# Reading a minibinder interface against an SRPBCC domain, mutation by mutation

The target is an SRPBCC domain-containing protein from Streptosporangiales, and the sequence here may be just one domain of it. The site runs from a strand carrying a histidine, past exposed tryptophans, to a neighbouring helix. The binder has 74 residues.

Target sequence: MTGAHDKLAILDEAQDGSLVLRFDRTYPCPQTKVWHTITDTNELSRWFDPWIDYEASSLHFTEGARLSFVAHDSHILHTQSGEVTRADPPHLLEFARASQLLRWQLTADGGGACQLTLTITDDWRTGLTANAPRVHAMLDALRARLSGTRPPPPDLDKLRRAYEHTFR

Starting binder: MVKSIKLAGLKFKVEMSEETIKRFEEFINSLPEDEKEKLAKKIRAILKENPDGAKVPLPVPDGELHFPLSFDNN

Folding the sequences together gives this model.
Amino acid sequence: MTGAHDKLAILDEAQDGSLVLRFDRTYPCPQTKVWHTITDTNELSRWFDPWIDYEASSLHFTEGARLSFVAHDSHILHTQSGEVTRADPPHLLEFARASQLLRWQLTADGGGACQLTLTITDDWRTGLTANAPRVHAMLDALRARLSGTRPPPPDLDKLRRAYEHTFR
Amino acid sequence: MVKSIKLAGLKFKVEMSEETIKRFEEFINSLPEDEKEKLAKKIRAILKENPDGAKVPLPVPDGELHFPLSFDNN
């Protein structure tokens, strides 16, 4: 039996006391394909946060751009503002979403694959660590999208159990 | 059911089943005071952008639930 392919996230404390949740992944795709897949709104709609109403949202990742993440729900829509704080295609995207800072860093590894580091910076430990299973599943869905396959529904209970002892 | 909740100086309404509200209250009461303040700050920011209310995902012992929240102006 092969073990889990993808490492669990690591939680670190930054110099300013904020918390940083870090995911490291290797994708068997060129860096430019990964960059397109994480920055194109149509691509995002296929693998990224399923609660987002992508047609109602404004997700254009140019440095300094304002972002609008509109969650679609049958009864109540809610909006979270964001801002692209850094953009250096095809290497680095950093944006704020609500009170979190997300940093996507891509590096070609010389074998036609791409290393991706996602960090999420926040000061609320309980929420940040509780969200790690969902972000893990989201990055698994990114792998499926890059491979041209449909991601299976995530087993969040299994992921929660895997993370249960990681941040104690 | 609609219940008014106070969290670190924030007053807001939750509209959920009585059972779900009880689980939500158990969650917030289990938090250290500094974590309660951080959660309240996040809820306040969301509701400021969504004055008619919002569904907010919150971690609870059995998973994640979306809670319809709105300001309590009383």

All structures are computer models, and every effect on binding is a prediction from evaluating them, with nothing measured. Each mutant is compared with the baseline, the best binder so far, and mutations are always in the binder.

## K55Y

Binder K55, in strand 3, forms a salt bridge with target D73 and a backbone hydrogen bond to target H78. With tyrosine here, the modelled interface deteriorates sharply. No reliable binding pose emerges. Losing the charge pair may contribute in this background, but there are no contacts to check that against.

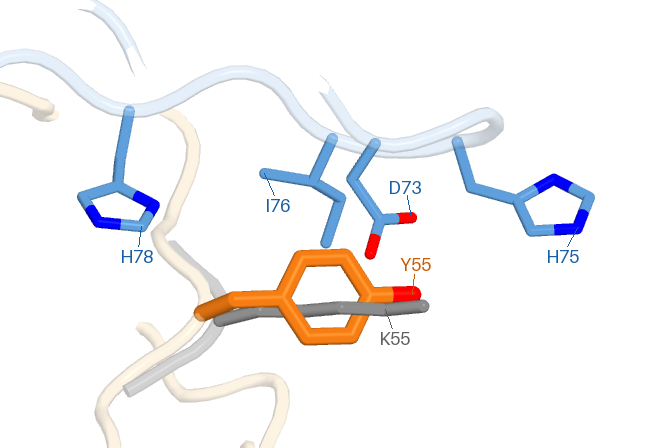
K55Y laid onto the baseline pose near target D73 and H78, with the old side chain gray, the new one orange and target residues blue. In every panel, a dashed line is a polar contact in that particular model; the text follows the consensus of the predictions, so the two can differ.

## K55Y and P57N

The same replacement of the D73 partner now comes with a mutation at binder P57, a strand residue without steady target contact. The modelled interface improves, and this pair becomes the baseline.

Y55 rests against target D73 and keeps the backbone bond to H78, while N57 grazes target W51. Binder E49 picks up target Q80, and K42 loses a hydrogen bond to target S99. Only P57N separates this mutant from the previous one. Proline lacks a backbone NH and fits strands poorly, so removing it plausibly helps the strand accommodate tyrosine.

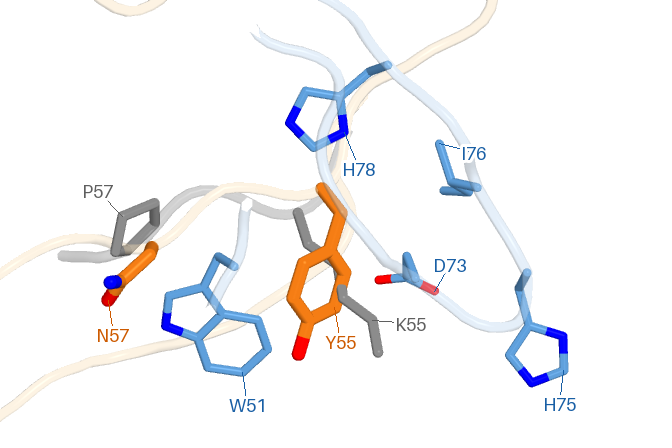
K55Y and P57N beside target W51, D73 and H78.

## E35M

Binder E35, in helix 2, lies against target W124 and hydrogen-bonds to W124, T126 and the backbone of R125 and T126. Methionine makes the modelled interface deteriorate severely, leaving no dependable pose. A carboxylate can accept several hydrogen bonds at once, an anchoring job that a thioether probably cannot take over.

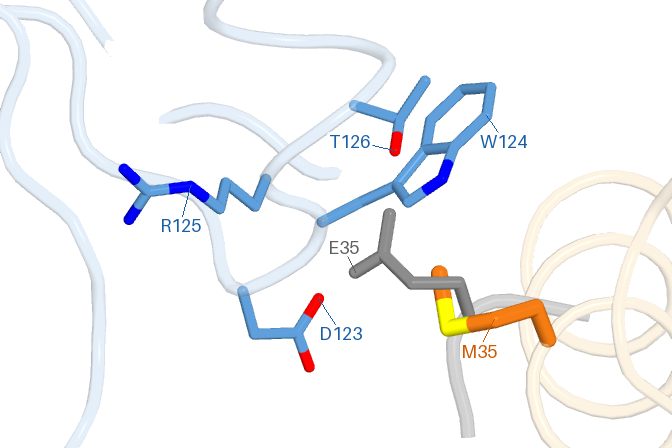
E35M near target W124, R125 and T126.

## E49L

Binder E49 touches target Q80 and S81, hydrogen-bonding to the serine's side chain and backbone. The modelled interface deteriorates with leucine. L49 only brushes target T79 and S81, and although binder K42 regains its bond to target S99, that apparently cannot replace the glutamate's polar contacts.

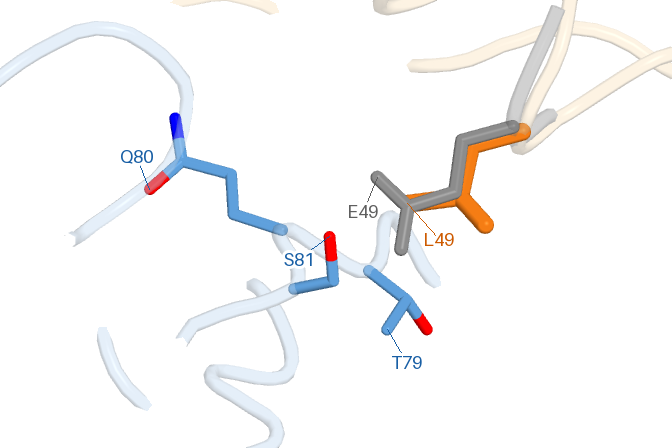
L49 replacing E49 beside target T79, Q80 and S81.

## P59D

Binder P59, in strand 3, sits against helical target residues A130 and N131. Here the modelled interface improves, so D59 joins the baseline. Aspartate keeps those contacts and adds a hydrogen bond to target N131 and a salt bridge with R134. The charge suits this patch, though removing another strand proline may also help.

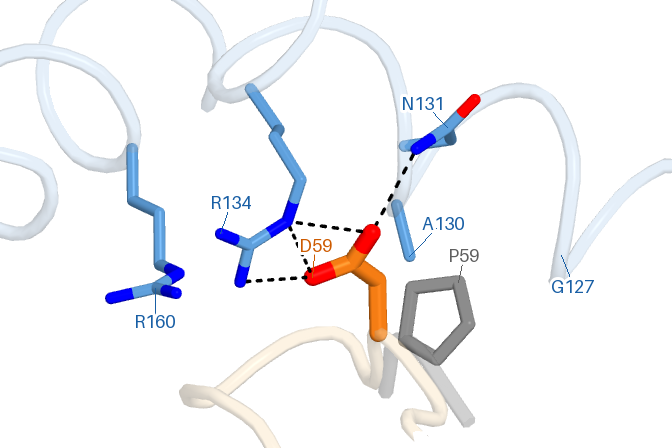
P59D facing target A130, N131 and R134.

## N50L and N57Y

Binder loop residue N50 lies on target H78 and hydrogen-bonds to the T79 backbone, while N57 touches target W51. Together, the mutations make the modelled interface deteriorate.

L50 contacts target H78 and T79 without the hydrogen bond, and binder A54 leaves H78. Y57 keeps W51 and adds a hydrogen bond to target R134. The lost backbone bond is a reasonable suspect, but the two effects cannot be separated.

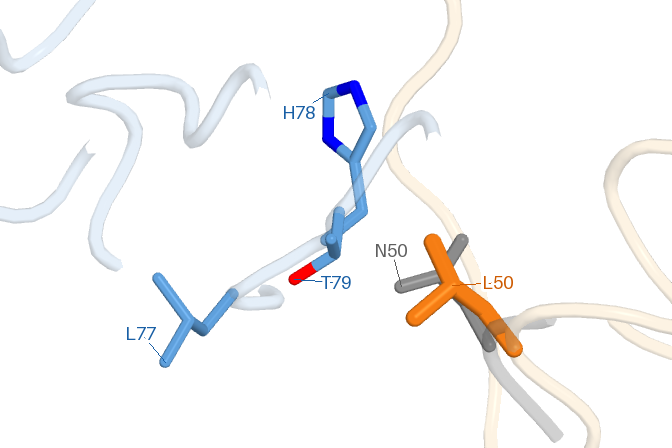
N50L alongside target L77, H78 and T79.

## L39Q

Binder L39, in helix 2, packs against target W124. The modelled interface deteriorates badly with glutamine, and the binder finds no convincing pose. A polar amide is probably a poor substitute for leucine's nonpolar surface against the indole ring.

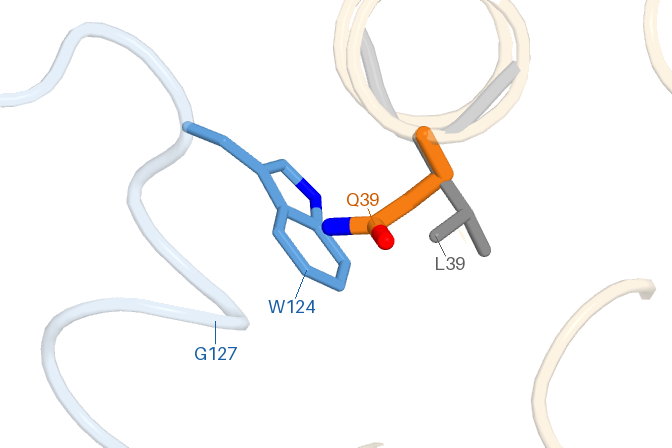
L39Q overlaid on the baseline pose near target W124.

## E35M and E49Y

These mutations replace the binder glutamates that bond to target W124 through T126 and to S81, respectively. The result is a large deterioration of the modelled interface, with no settled pose. E35M did that alone earlier, so this says little about tyrosine at 49.

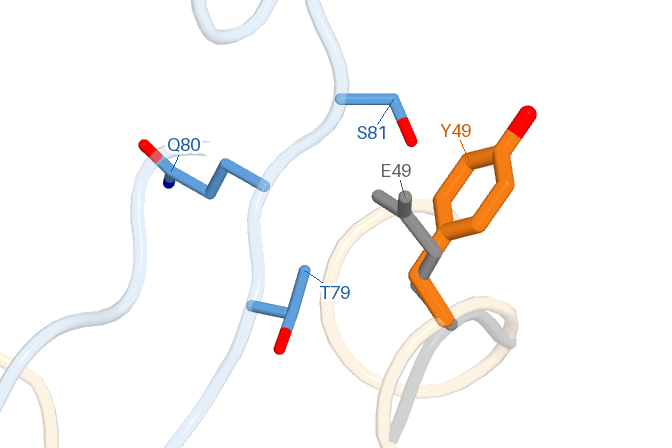
E49Y placed on the baseline pose beside target T79, Q80 and S81.

## K42W

Binder K42 forms a salt bridge with target D122 and lies against W124. With tryptophan, the modelled interface deteriorates. W42 just skims target Q80, while binder E49 loses Q80 and P61 loses target T126. The bulky ring seems to give up both of lysine's roles for very little.

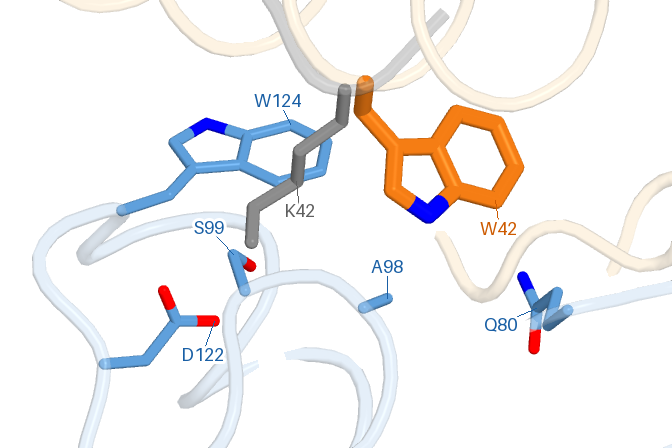
K42W among target Q80, D122 and W124.

## F27L and L31M

Binder F27, in helix 1, covers target W124 and T126, and L31 in the following loop touches T126. The modelled interface deteriorates for this pair. L27 scarcely reaches T126, whereas M31 contacts both target residues. Methionine may not make up for the missing aromatic ring, though neither mutation is tested alone.

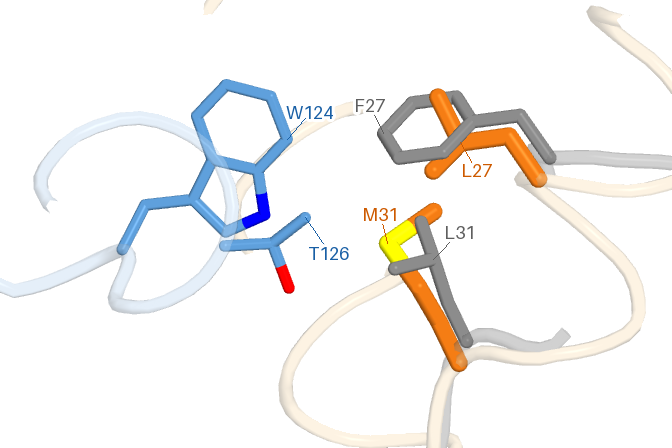
F27L and L31M next to target W124 and T126.

## P61T

Binder P61, in a loop, rests on target T126. Threonine makes the modelled interface deteriorate. T61 has only a glancing contact with target A130, though binder E35 gains a backbone bond to target W124. This proline probably supplies useful packing and holds the loop's shape.

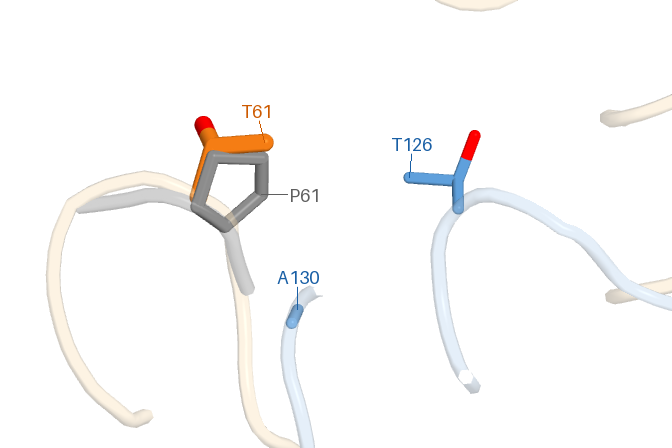
P61T near target T126 and A130.

## Y55K and D59A

Binder Y55 contacts target D73 and the H78 backbone, and D59 bonds to target N131 and R134. The modelled interface stays about level, so the baseline stands.

K55 restores the salt bridge to target D73. A59 still touches target A130 and N131 but loses the polar bonds, and binder E35 gains a backbone bond to target W124. One salt bridge may offset the other, or both mutations may matter little.

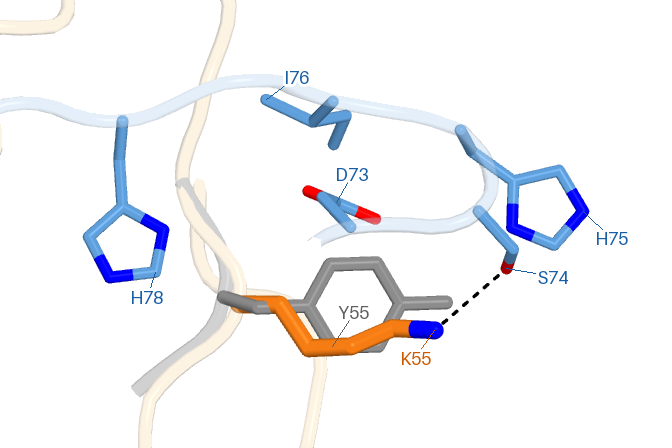
Y55K beside target D73, I76 and H78.

## L31Q

Binder L31 leans on target T126. With glutamine, the modelled interface is essentially unchanged, and the baseline keeps leucine. Q31 retains the contact and adds a hydrogen bond to T126. Since threonine offers both a methyl and a hydroxyl, either kind of neighbour may suit it.

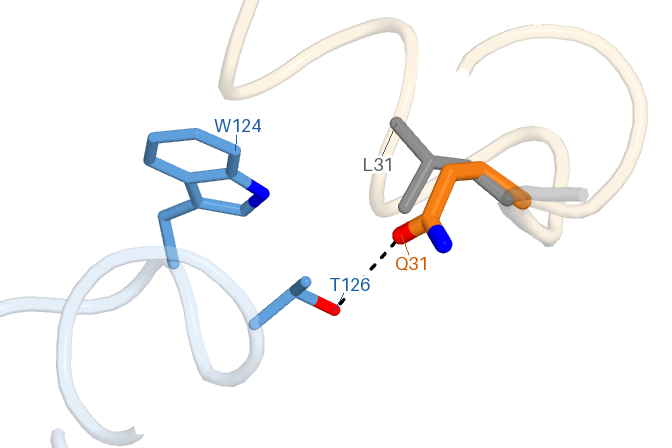
L31Q by target W124 and T126.

## E35H and K42R

Binder E35 holds the target's W124 to T126 loop region, and K42 pairs with target D122. The modelled interface deteriorates drastically, with no trustworthy pose. Arginine preserves the positive charge while histidine removes the carboxylate, so E35H is the likelier cause given E35M, but it is not isolated.

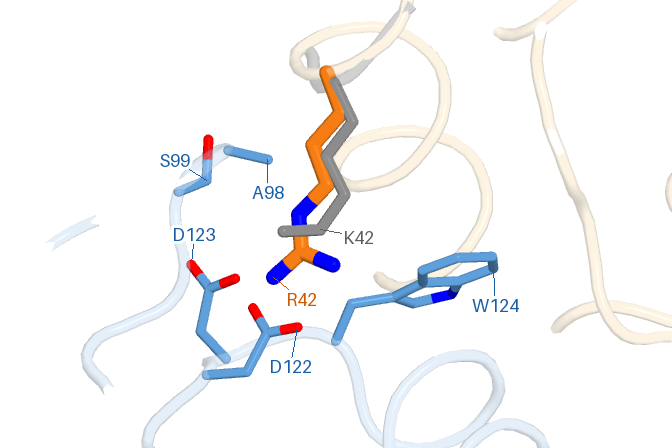
K42R superimposed on the baseline pose near target D122 and W124.

## Y55F

Binder Y55 lies against target D73 and bonds to H78 through the backbone. Removing its hydroxyl improves the modelled interface, and F55 enters the baseline.

The ring now nestles among target W51, A71, H72, D73, I76 and H78, with the backbone bond intact. Binder H66 gains contact with target D73, while A54 loses H78. Without a hydroxyl that needs water or a bonding partner, the ring can probably settle further into this pocket.

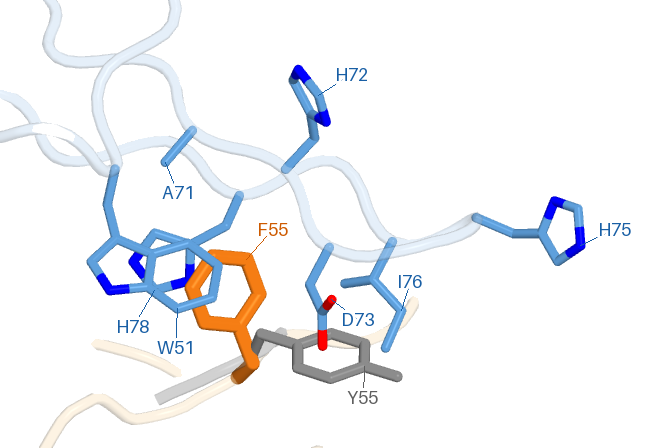
Y55F surrounded by target W51, A71, H72, D73, I76 and H78.

## H66M

Binder H66, in strand 4, touches target W51 and D73 and hydrogen-bonds to D73. Methionine causes a steep deterioration in the modelled interface. M66 makes no lasting target contact, and binder F55 loses target A71, H72 and H78, although A54 regains H78. The histidine apparently helps seat the phenylalanine as well as binding D73.

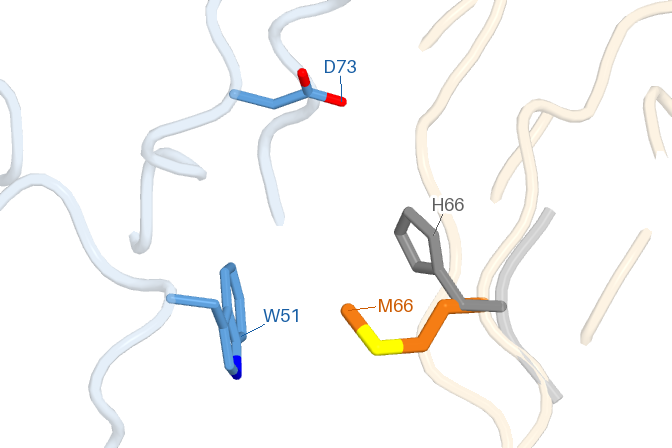
H66M near target W51 and D73.

## N57L

Binder N57 sits against target W51. When it becomes leucine, the modelled interface deteriorates. L57 touches target W51 and R134, and binder A54 regains target H78, but F55 loses target W51, A71 and H72. The extra contact at 57 seems to come at the cost of the ring's fit.

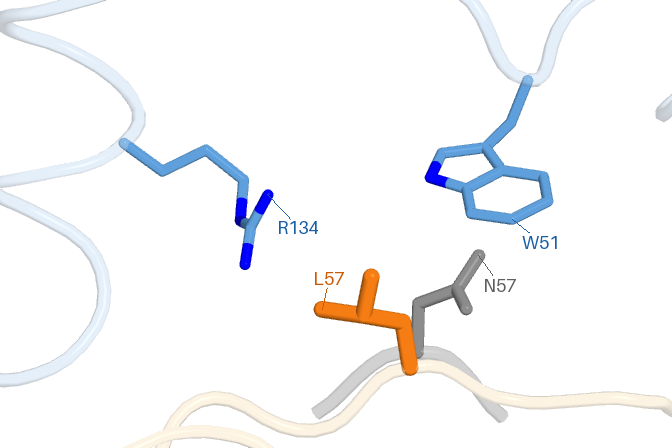
N57L with target W51 and R134.

## F55V and E64S

Binder F55 fills the pocket by target W51 and H78, while E64, in strand 4, forms salt bridges with target R134 and R160. The modelled interface deteriorates greatly.

V55 keeps the backbone bond but packs only against target D73 and I76. Binder H66 loses D73, and A54 returns to target H78. S64 hydrogen-bonds to both arginines without complementing their charge. Lost pocket filling and lost charge pairing could each contribute.

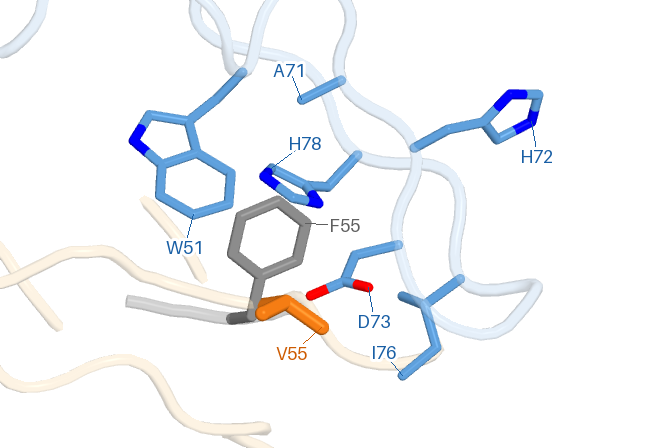
F55V amid target W51, D73, I76 and H78.

## What this target wants from a binder

The best design carries K55F, P57N and P59D. Its modelled interface is greatly improved over the start and is predicted with confidence.

Final binder: MVKSIKLAGLKFKVEMSEETIKRFEEFINSLPEDEKEKLAKKIRAILKENPDGAFVNLDVPDGELHFPLSFDNN

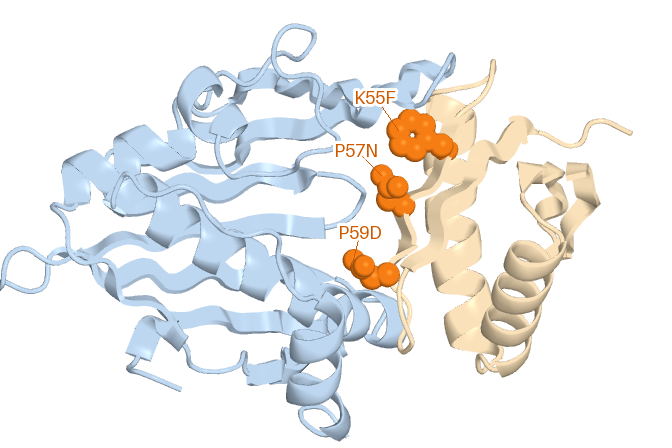
The final complex, with the target pale blue, the binder pale orange and side chains that differ from the start as orange spheres.

Around target W124, the predictions favor a carboxylate at binder 35, a nonpolar leucine at 39 and a lysine at 42 that reaches target D122. They also favor keeping P61 and, less certainly, F27 against target T126. Binder 31 tolerates leucine or glutamine.

Along the target strand, they favor phenylalanine at binder 55, supported by H66 and a modest, polar asparagine at 57. Binder E49, and probably N50, supply useful hydrogen bonds. Facing target R134 and R160, acidic side chains at binder 59 and 64 look preferable, though the evidence for 64 comes from a double mutant.

The models argue against swapping hydrogen-bonding anchors for hydrophobic residues, putting a polar amide at binder 39, or keeping the strand prolines at 57 and 59. They also warn against gaining a contact in a way that unseats binder F55.